User: The target is SdpR, a bacterial transcriptional repressor, and the binder is a nanobody.

Target sequence: MDVIGALAEPARRRIAEVLLTGDASVGDLVDALRMSQPAVSKHLRVLRDAGVVTVRAHAQQRIYHLEAGPFRQLDAWLTPYRRLWSRHRDALGEHLLEEEP

Starting nanobody: EVQLVESGGGVVQPGGSLRLSCAASGFKLRFYNLYWYRQAAGIERELIASITFLGTTKYVDSVKGRFTISRDNSENTMYLQMNSLRAEDTGLYYCAAGNPFVPPGSSGGDYTYWGQGTLVTVSS

Co-folded model of the target and the binder:
Amino acid sequence: MDVIGALAEPARRRIAEVLLTGDASVGDLVDALRMSQPAVSKHLRVLRDAGVVTVRAHAQQRIYHLEAGPFRQLDAWLTPYRRLWSRHRDALGEHLLEEEP
Amino acid sequence: EVQLVESGGGVVQPGGSLRLSCAASGFKLRFYNLYWYRQAAGIERELIASITFLGTTKYVDSVKGRFTISRDNSENTMYLQMNSLRAEDTGLYYCAAGNPFVPPGSSGGDYTYWGQGTLVTVSS
């Protein structure tokens, strides 16, 4: 799924965190992340191509919005892995003896 | 110019309430973790409450349940609601803002926009 690749880069995760607080312009992201505008724009293109963000025009600016769908997909992907920290003891099991080769 | 300006301090009786404000100019609070510190006479400045840019709050035990930190990003202002005030709450209250997107202690100065302080006196 494209969302894992799109969020593999730390800068793109930081962009997503900013957008959790609301929509943002490229200028907002440049200021908040202390990154160059070309770098921010390149990351936004990767995020948009993966469907993680959308863009709209407003007052001569491009405003980016974080889409929930890819994160819902990521959450669903994690579901079977939650068993790694939610194990339940059987009637006769002992948790301390579950560490095996 | 970058500024944080506290207001709302004053003299109040034990059990009373005050609401402190911290207004920012020259930058957007929306992108910052925000903090309230207090300093009593003869004591080092103490962090008492924080709120992340995502809205997660933390408090020291001595104020938990009595103080509430909040932010209003549209007004570029942070607040501290102080209820059930006690004599030991007397001191100078400072607001601060830190940029969560740069490493702590960076030369970009990024945990450190500070206000000037506002005095709170709790006395009978």

Where do they meet?

Reply: The site spans two target helices and nearby loops, with hydrophobic V18, L20, A32 and L33 among charged R14, E17, D28 and R34. Numbering is sequential along each chain, not by an antibody scheme. All structures and binding outcomes here are predictions, with no affinity measurements behind them.

In the binder's CDR1, K28 forms a salt bridge with target D28, F31 rests against target V18, D28 and A32, and R30 hydrogen-bonds to target T21 and the backbone of G22 and D23. In CDR2, F53 lies against target E17 and T21, and L54 against target L20. In CDR3, F101 covers target V18, A32 and L33.

User: What does mutating the binder to F31T/N99Y/D110I do?

Reply: It is computed to be unfavorable. Threonine removes a CDR1 ring from target V18 and A32, while both CDR3 mutations replace residues that graze target R34. Lost hydrophobic packing may matter, but the variant cannot be placed reliably and the three effects cannot be separated.

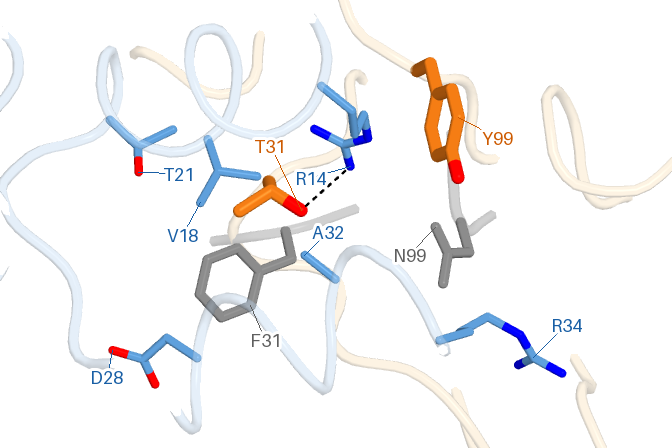
F31T and N99Y near target V18, A32 and R34, with old side chains gray, new ones orange and target residues blue. Only one of the repeated predictions is pictured each time, with dashes for its possible hydrogen bonds; the text follows the consensus of the predictions, so the two can differ.

User: And R30K/Y32F/D110A?

Reply: This variant is less likely to bind, by the model. Lysine keeps binder R30's charge but lacks the guanidinium group that can donate hydrogen bonds across the target's T21–D23 turn. Binder Y32 and D110 only brush target R34 beforehand. The new pose is too uncertain to show what survives.

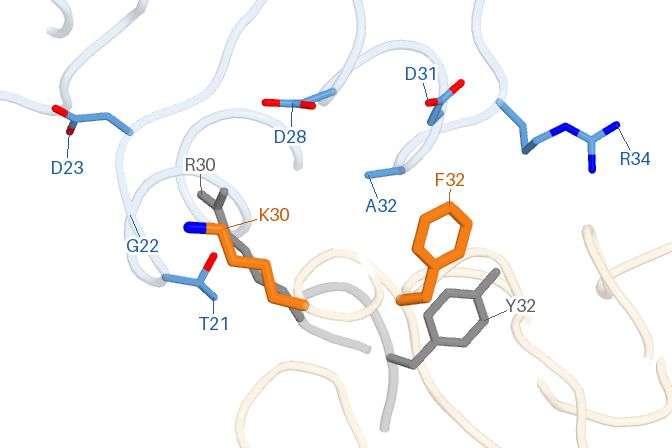
R30K and Y32F with target T21, G22, D23 and R34.

User: What about R30Y alone?

Reply: A predicted loss, so the starting design remains the current lead. No dependable pose emerges, but this single mutation points to the CDR1 arginine itself: tyrosine probably cannot reproduce its hydrogen bonds to target T21, G22 and D23.

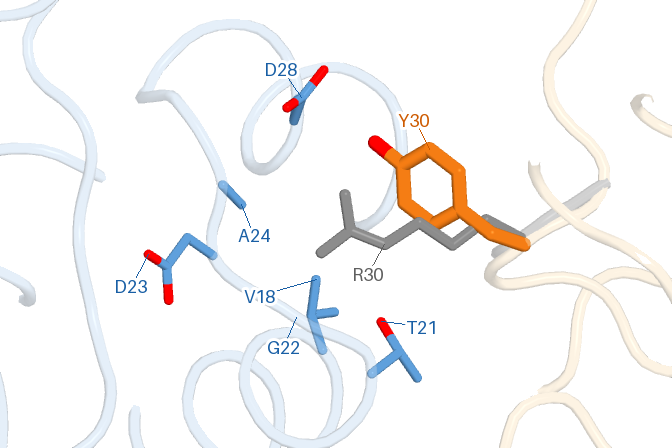
R30Y laid onto the earlier design's pose, beside target T21, G22 and D23.

User: How does F27K fare?

Reply: The predicted effect is positive, and this becomes the current lead. Neither residue at this CDR1 position touches the target steadily, but binder F53 gains packing against target V18, and binder F101 against target R14. The benefit may be indirect, through how the loops settle.

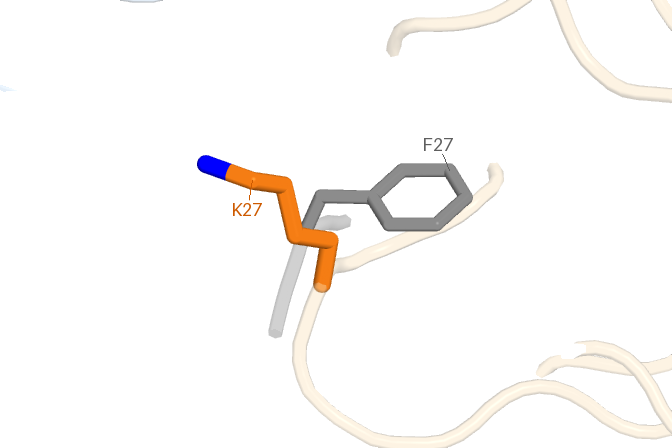
F27K, with no target residue close enough to draw.

User: What happens with R30L/F53L/N99S?

Reply: It is computed to be unfavorable. Binder L30 packs against target T21 and makes a backbone hydrogen bond to it, but the bonds to G22 and D23 disappear. Binder L53 loses target E17, and binder F31 loses target A32. Binder S99 and Y32 pick up contacts with A32, apparently too little compensation.

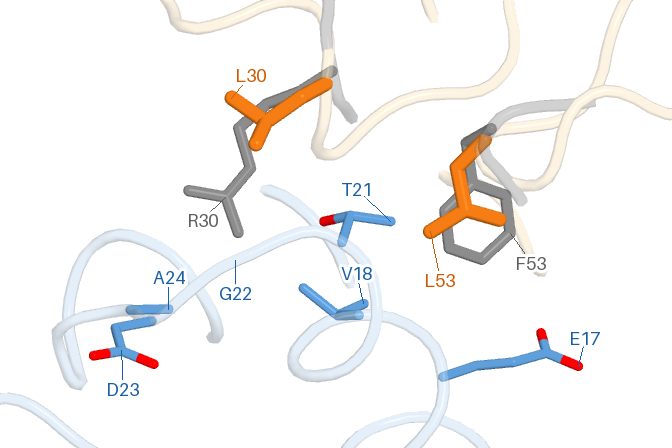
R30L and F53L among target E17, V18, T21, G22 and D23.

User: And V102P/P103E/P104S?

Reply: A large predicted gain, and all three mutations enter the current lead. This CDR3 stretch has no stable target contact beforehand; now binder E103 forms a salt bridge with target R14. That pairing plausibly helps, but moving the prolines may also reshape the loop, so glutamate cannot take sole credit.

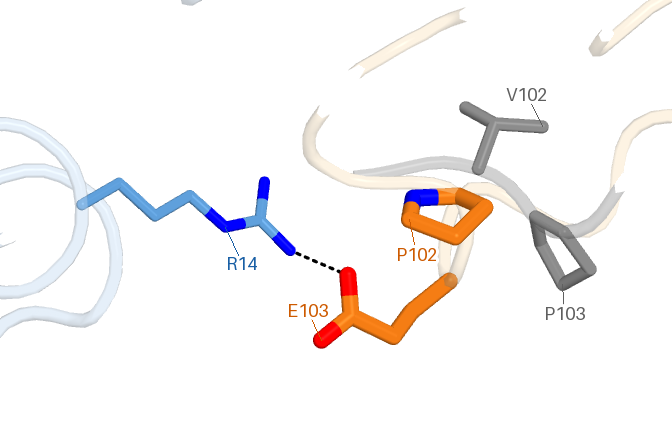
P103E and V102P near target R14, with the old binder laid onto the new pose.

User: What does N99Y do by itself?

Reply: Its predicted effect is negative. Binder N99, in CDR3, only grazes target R34, whereas tyrosine lies against L33 and R34 and hydrogen-bonds to the L33 backbone. These added contacts do not explain the loss.

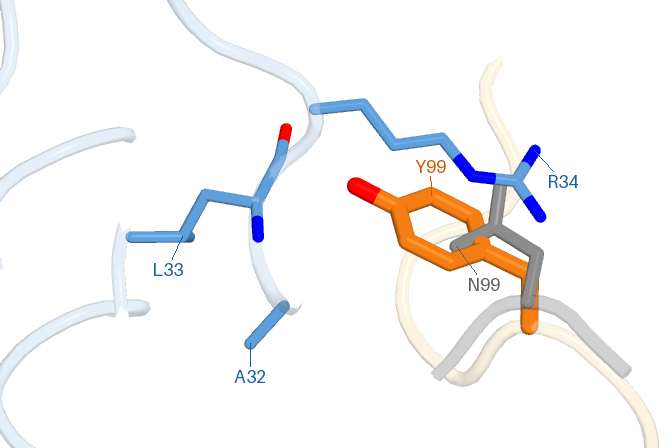
N99Y beside target A32, L33 and R34.

User: And in combination, as G98S/N99Y/G109R?

Reply: Also a predicted loss. Binder Y99 hydrogen-bonds to the backbone of target A32 and L33, while binder S98 and R109 make no lasting contact. Replacing two glycines could restrict CDR3, although the tyrosine is already unfavorable alone.

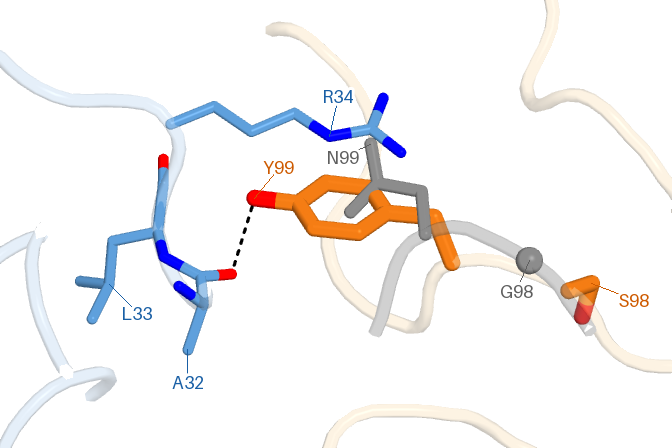
N99Y and G98S with target A32, L33 and R34.

User: How about Y32D/F53Q/L54R?

Reply: The model makes it far less likely to bind, and gives no trustworthy pose. Glutamine replaces the CDR2 ring lying on target E17, V18 and T21, and arginine replaces a leucine that now rests on E17. Binder Y32, near target R34, loses its ring too. Stripping so much nonpolar surface is a plausible cause.

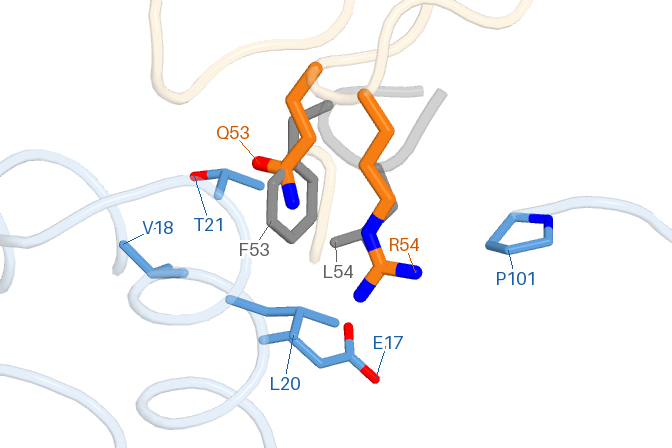
F53Q and L54R near target E17, V18, L20 and T21.

User: What is predicted for R30H/L54R/F101S?

Reply: A large predicted loss. Histidine has less reach than the arginine bonding to the target's turn, serine cannot cover target R14, V18 and L33 as binder F101 does, and the leucine on target E17 is gone. Any of these could contribute, and the variant's placement is uncertain.

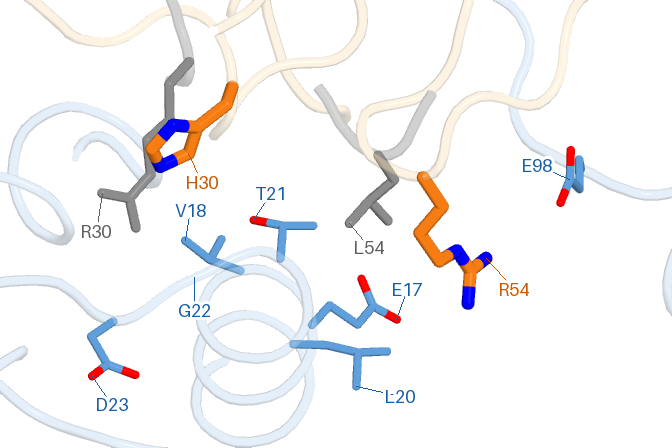
R30H and L54R with target E17, T21, G22 and D23.

User: And T112K?

Reply: Predicted binding is about unchanged, and the mutation is not kept. Binder T112, in CDR3, just brushes target R34, and lysine makes no steady contact, so there seems little to lose.

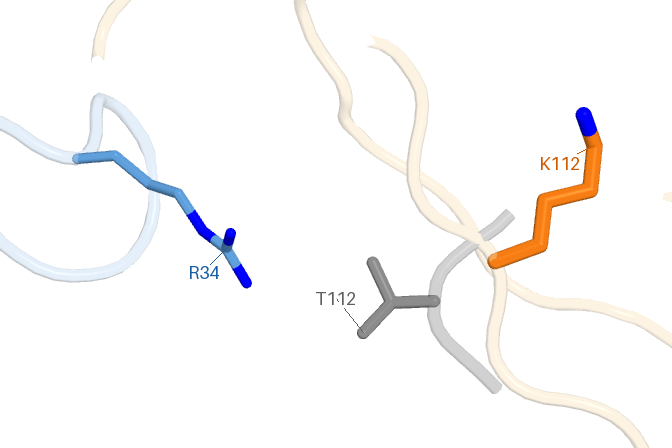
T112K near target R34.

User: What about F31I/L54D/P102V?

Reply: This is computed to be strongly unfavorable. Binder I31 keeps target D28 and A32 but no longer reaches V18. Binder D54 leaves target E17, perhaps through charge repulsion, and only skims T21. Binder position 102 stays off the target, though losing proline could loosen CDR3.

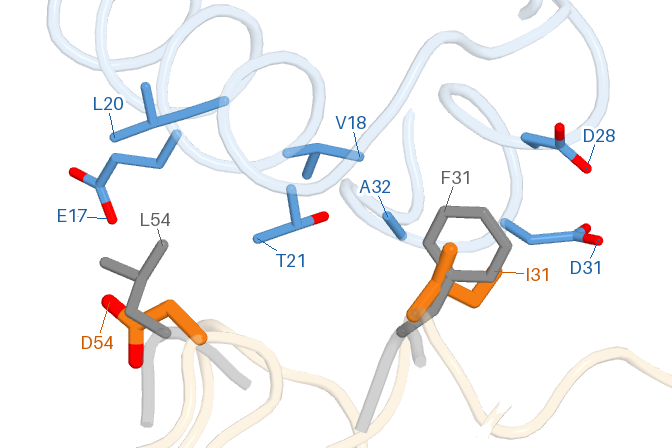
F31I and L54D among target E17, V18, T21, D28 and A32.

User: How does R30H/L54Y/F101Y do?

Reply: The predicted effect is strongly negative, with no reliable pose. It removes the arginine holding the target's turn, adds bulk beside target E17, and puts a hydroxyl on the ring facing target V18 and L33. Their individual costs are unknown.

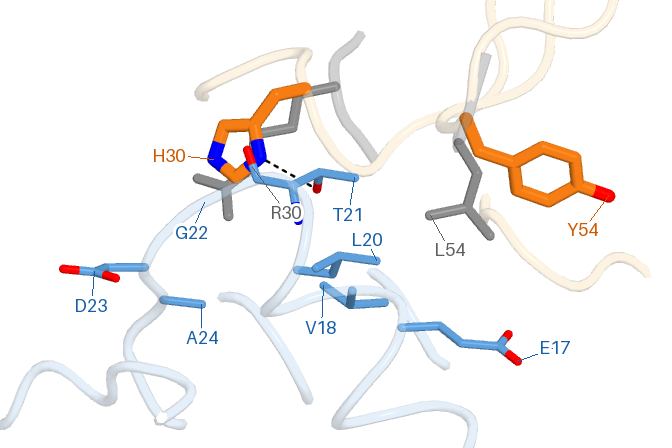
R30H and L54Y beside target E17, T21, G22 and D23.

User: And P100M/E103D/T112D?

Reply: It is more likely to bind, by the model, and becomes the current lead. In CDR3, P100 hardly reaches target A32, whereas methionine packs against both V18 and A32. Binder D112 turns a glancing contact with target R34 into a salt bridge, which lysine there could not form. Together these seem to outweigh two losses: the shorter binder D103 drops the bridge to target R14, and binder F53 leaves target T21.

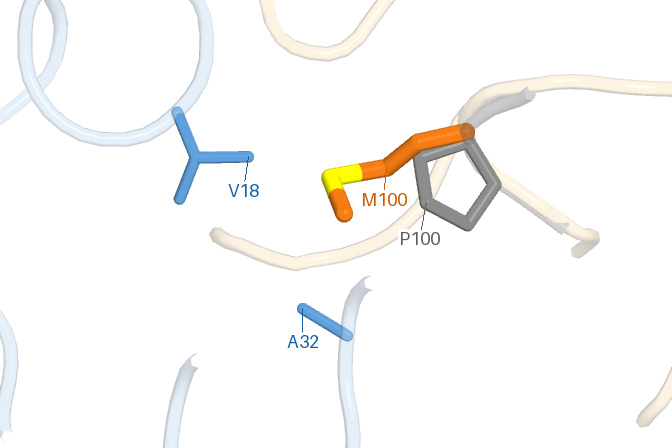
P100M with target V18 and A32.

User: What does F53L/L54V/M100V do?

Reply: It brings a large predicted loss. The pose shifts: binder V100 sits by target R14 and L33 instead of V18 and A32, binder F101 loses target V18, and binder L53 loses target E17. New contacts, including a salt bridge from binder K27 to target D31, apparently cannot make up for poorer coverage of the hydrophobic patch.

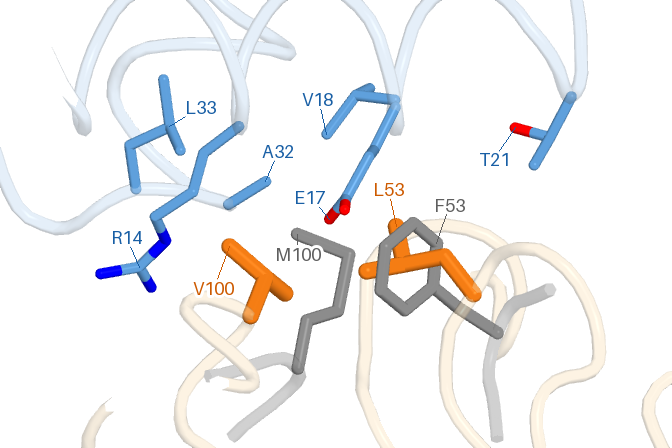
M100V and F53L among target R14, E17, V18, A32 and L33.

User: How about L29I/T57I/S107G?

Reply: It is computed to be about neutral and is not carried forward. These positions, one in each CDR, have no consistent target contact before or after. Binder F53 regains target T21 without evident benefit.

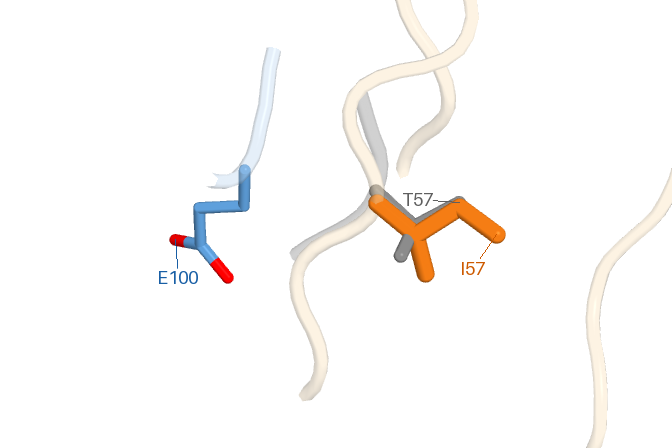
T57I near target E100.

User: And F31Y/L54N/M100R?

Reply: Binding is much less likely, by the model. Binder F31 and M100 both lie on target V18 and A32, a surface that probably suits neither a hydroxyl nor a charge, and asparagine replaces the leucine on target E17. Without a credible pose, that reading is tentative.

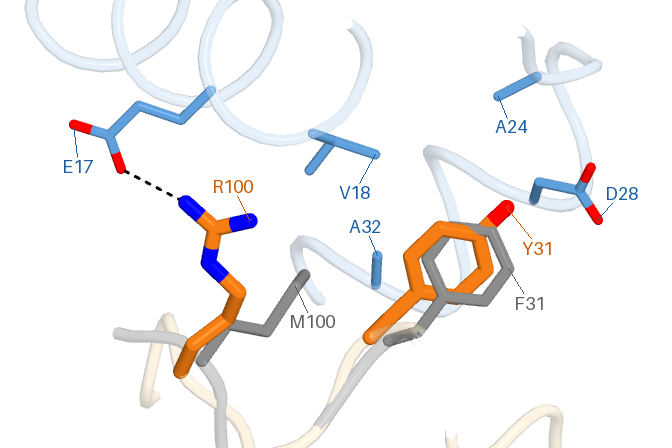
F31Y and M100R with target V18, D28 and A32.

User: What happens with F53G/N99H/F101Y?

Reply: The predicted effect is strongly negative. Glycine gives up binder F53's packing on target E17 and V18. Binder Y101 hydrogen-bonds to target E17 but leaves V18 and L33, and binder M100 loses target V18 and A32. Binder H99 keeps the contact with target R34. Uncovering the hydrophobic patch probably costs more than the new polar contacts return.

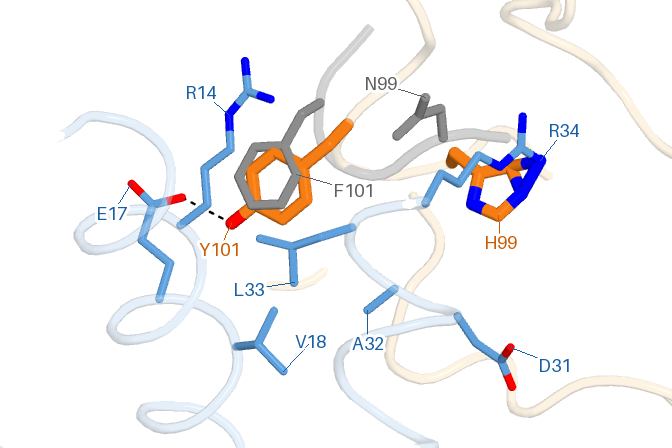
F101Y and N99H among target R14, E17, V18, L33 and R34.

User: And F53Y/L54Y/T57N?

Reply: It is computed to be unfavorable. Binder Y53 hydrogen-bonds to target E17 but loses V18, binder Y54 only grazes target T21, and binder N57 makes no stable contact. Binder F101 trades target L33 for E17. Salt bridges appear from binder K27 and K28 to target D31 and D28, yet seemingly do not offset the lost packing.

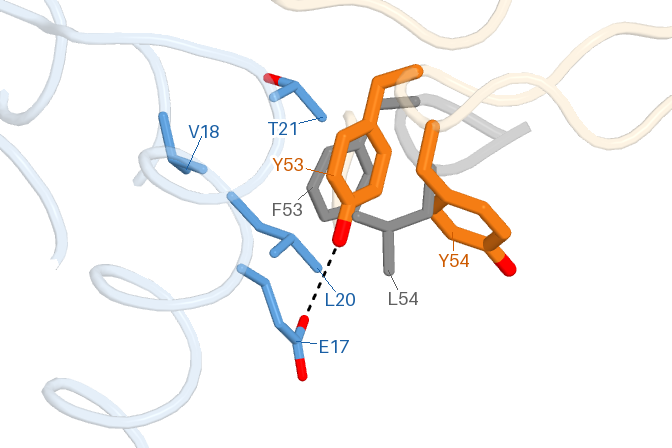
F53Y and L54Y beside target E17, V18, L20 and T21.

User: Which design is best overall?

Reply: The one carrying F27K/P100M/V102P/P103D/P104S/T112D. It shows a large predicted gain over the start, and its interface is modelled with confidence.

Final nanobody: EVQLVESGGGVVQPGGSLRLSCAASGKKLRFYNLYWYRQAAGIERELIASITFLGTTKYVDSVKGRFTISRDNSENTMYLQMNSLRAEDTGLYYCAAGNMFPDSGSSGGDYDYWGQGTLVTVSS

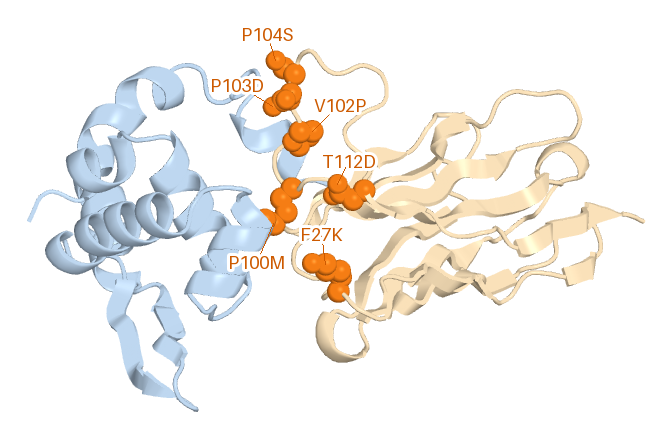
The final complex, with the target pale blue, the binder pale orange and side chains that differ from the start as orange spheres.

User: What does this target want from a binder?

Reply: The predictions favor nonpolar cover over target V18, A32 and L33, supplied by binder F31, F53, M100 and F101, with L54 alongside on target E17. Around that core, they favor arginine at binder 30 to hydrogen-bond to the target's T21–D23 turn, and an acidic CDR3 side chain within reach of a target arginine: D112 for R34 or, in an earlier lead, E103 for R14. Lysine at binder 27 is also favored, apparently indirectly.

They disfavor tyrosine at binder 30 or 99, and variants that shrink the core side chains or make them more polar. The evidence on the core and the acidic residues comes from combined mutations, so it supports the pattern more firmly than any single choice. Above all, the predictions favor keeping the hydrophobic patch covered over trading that cover for extra hydrogen bonds or salt bridges.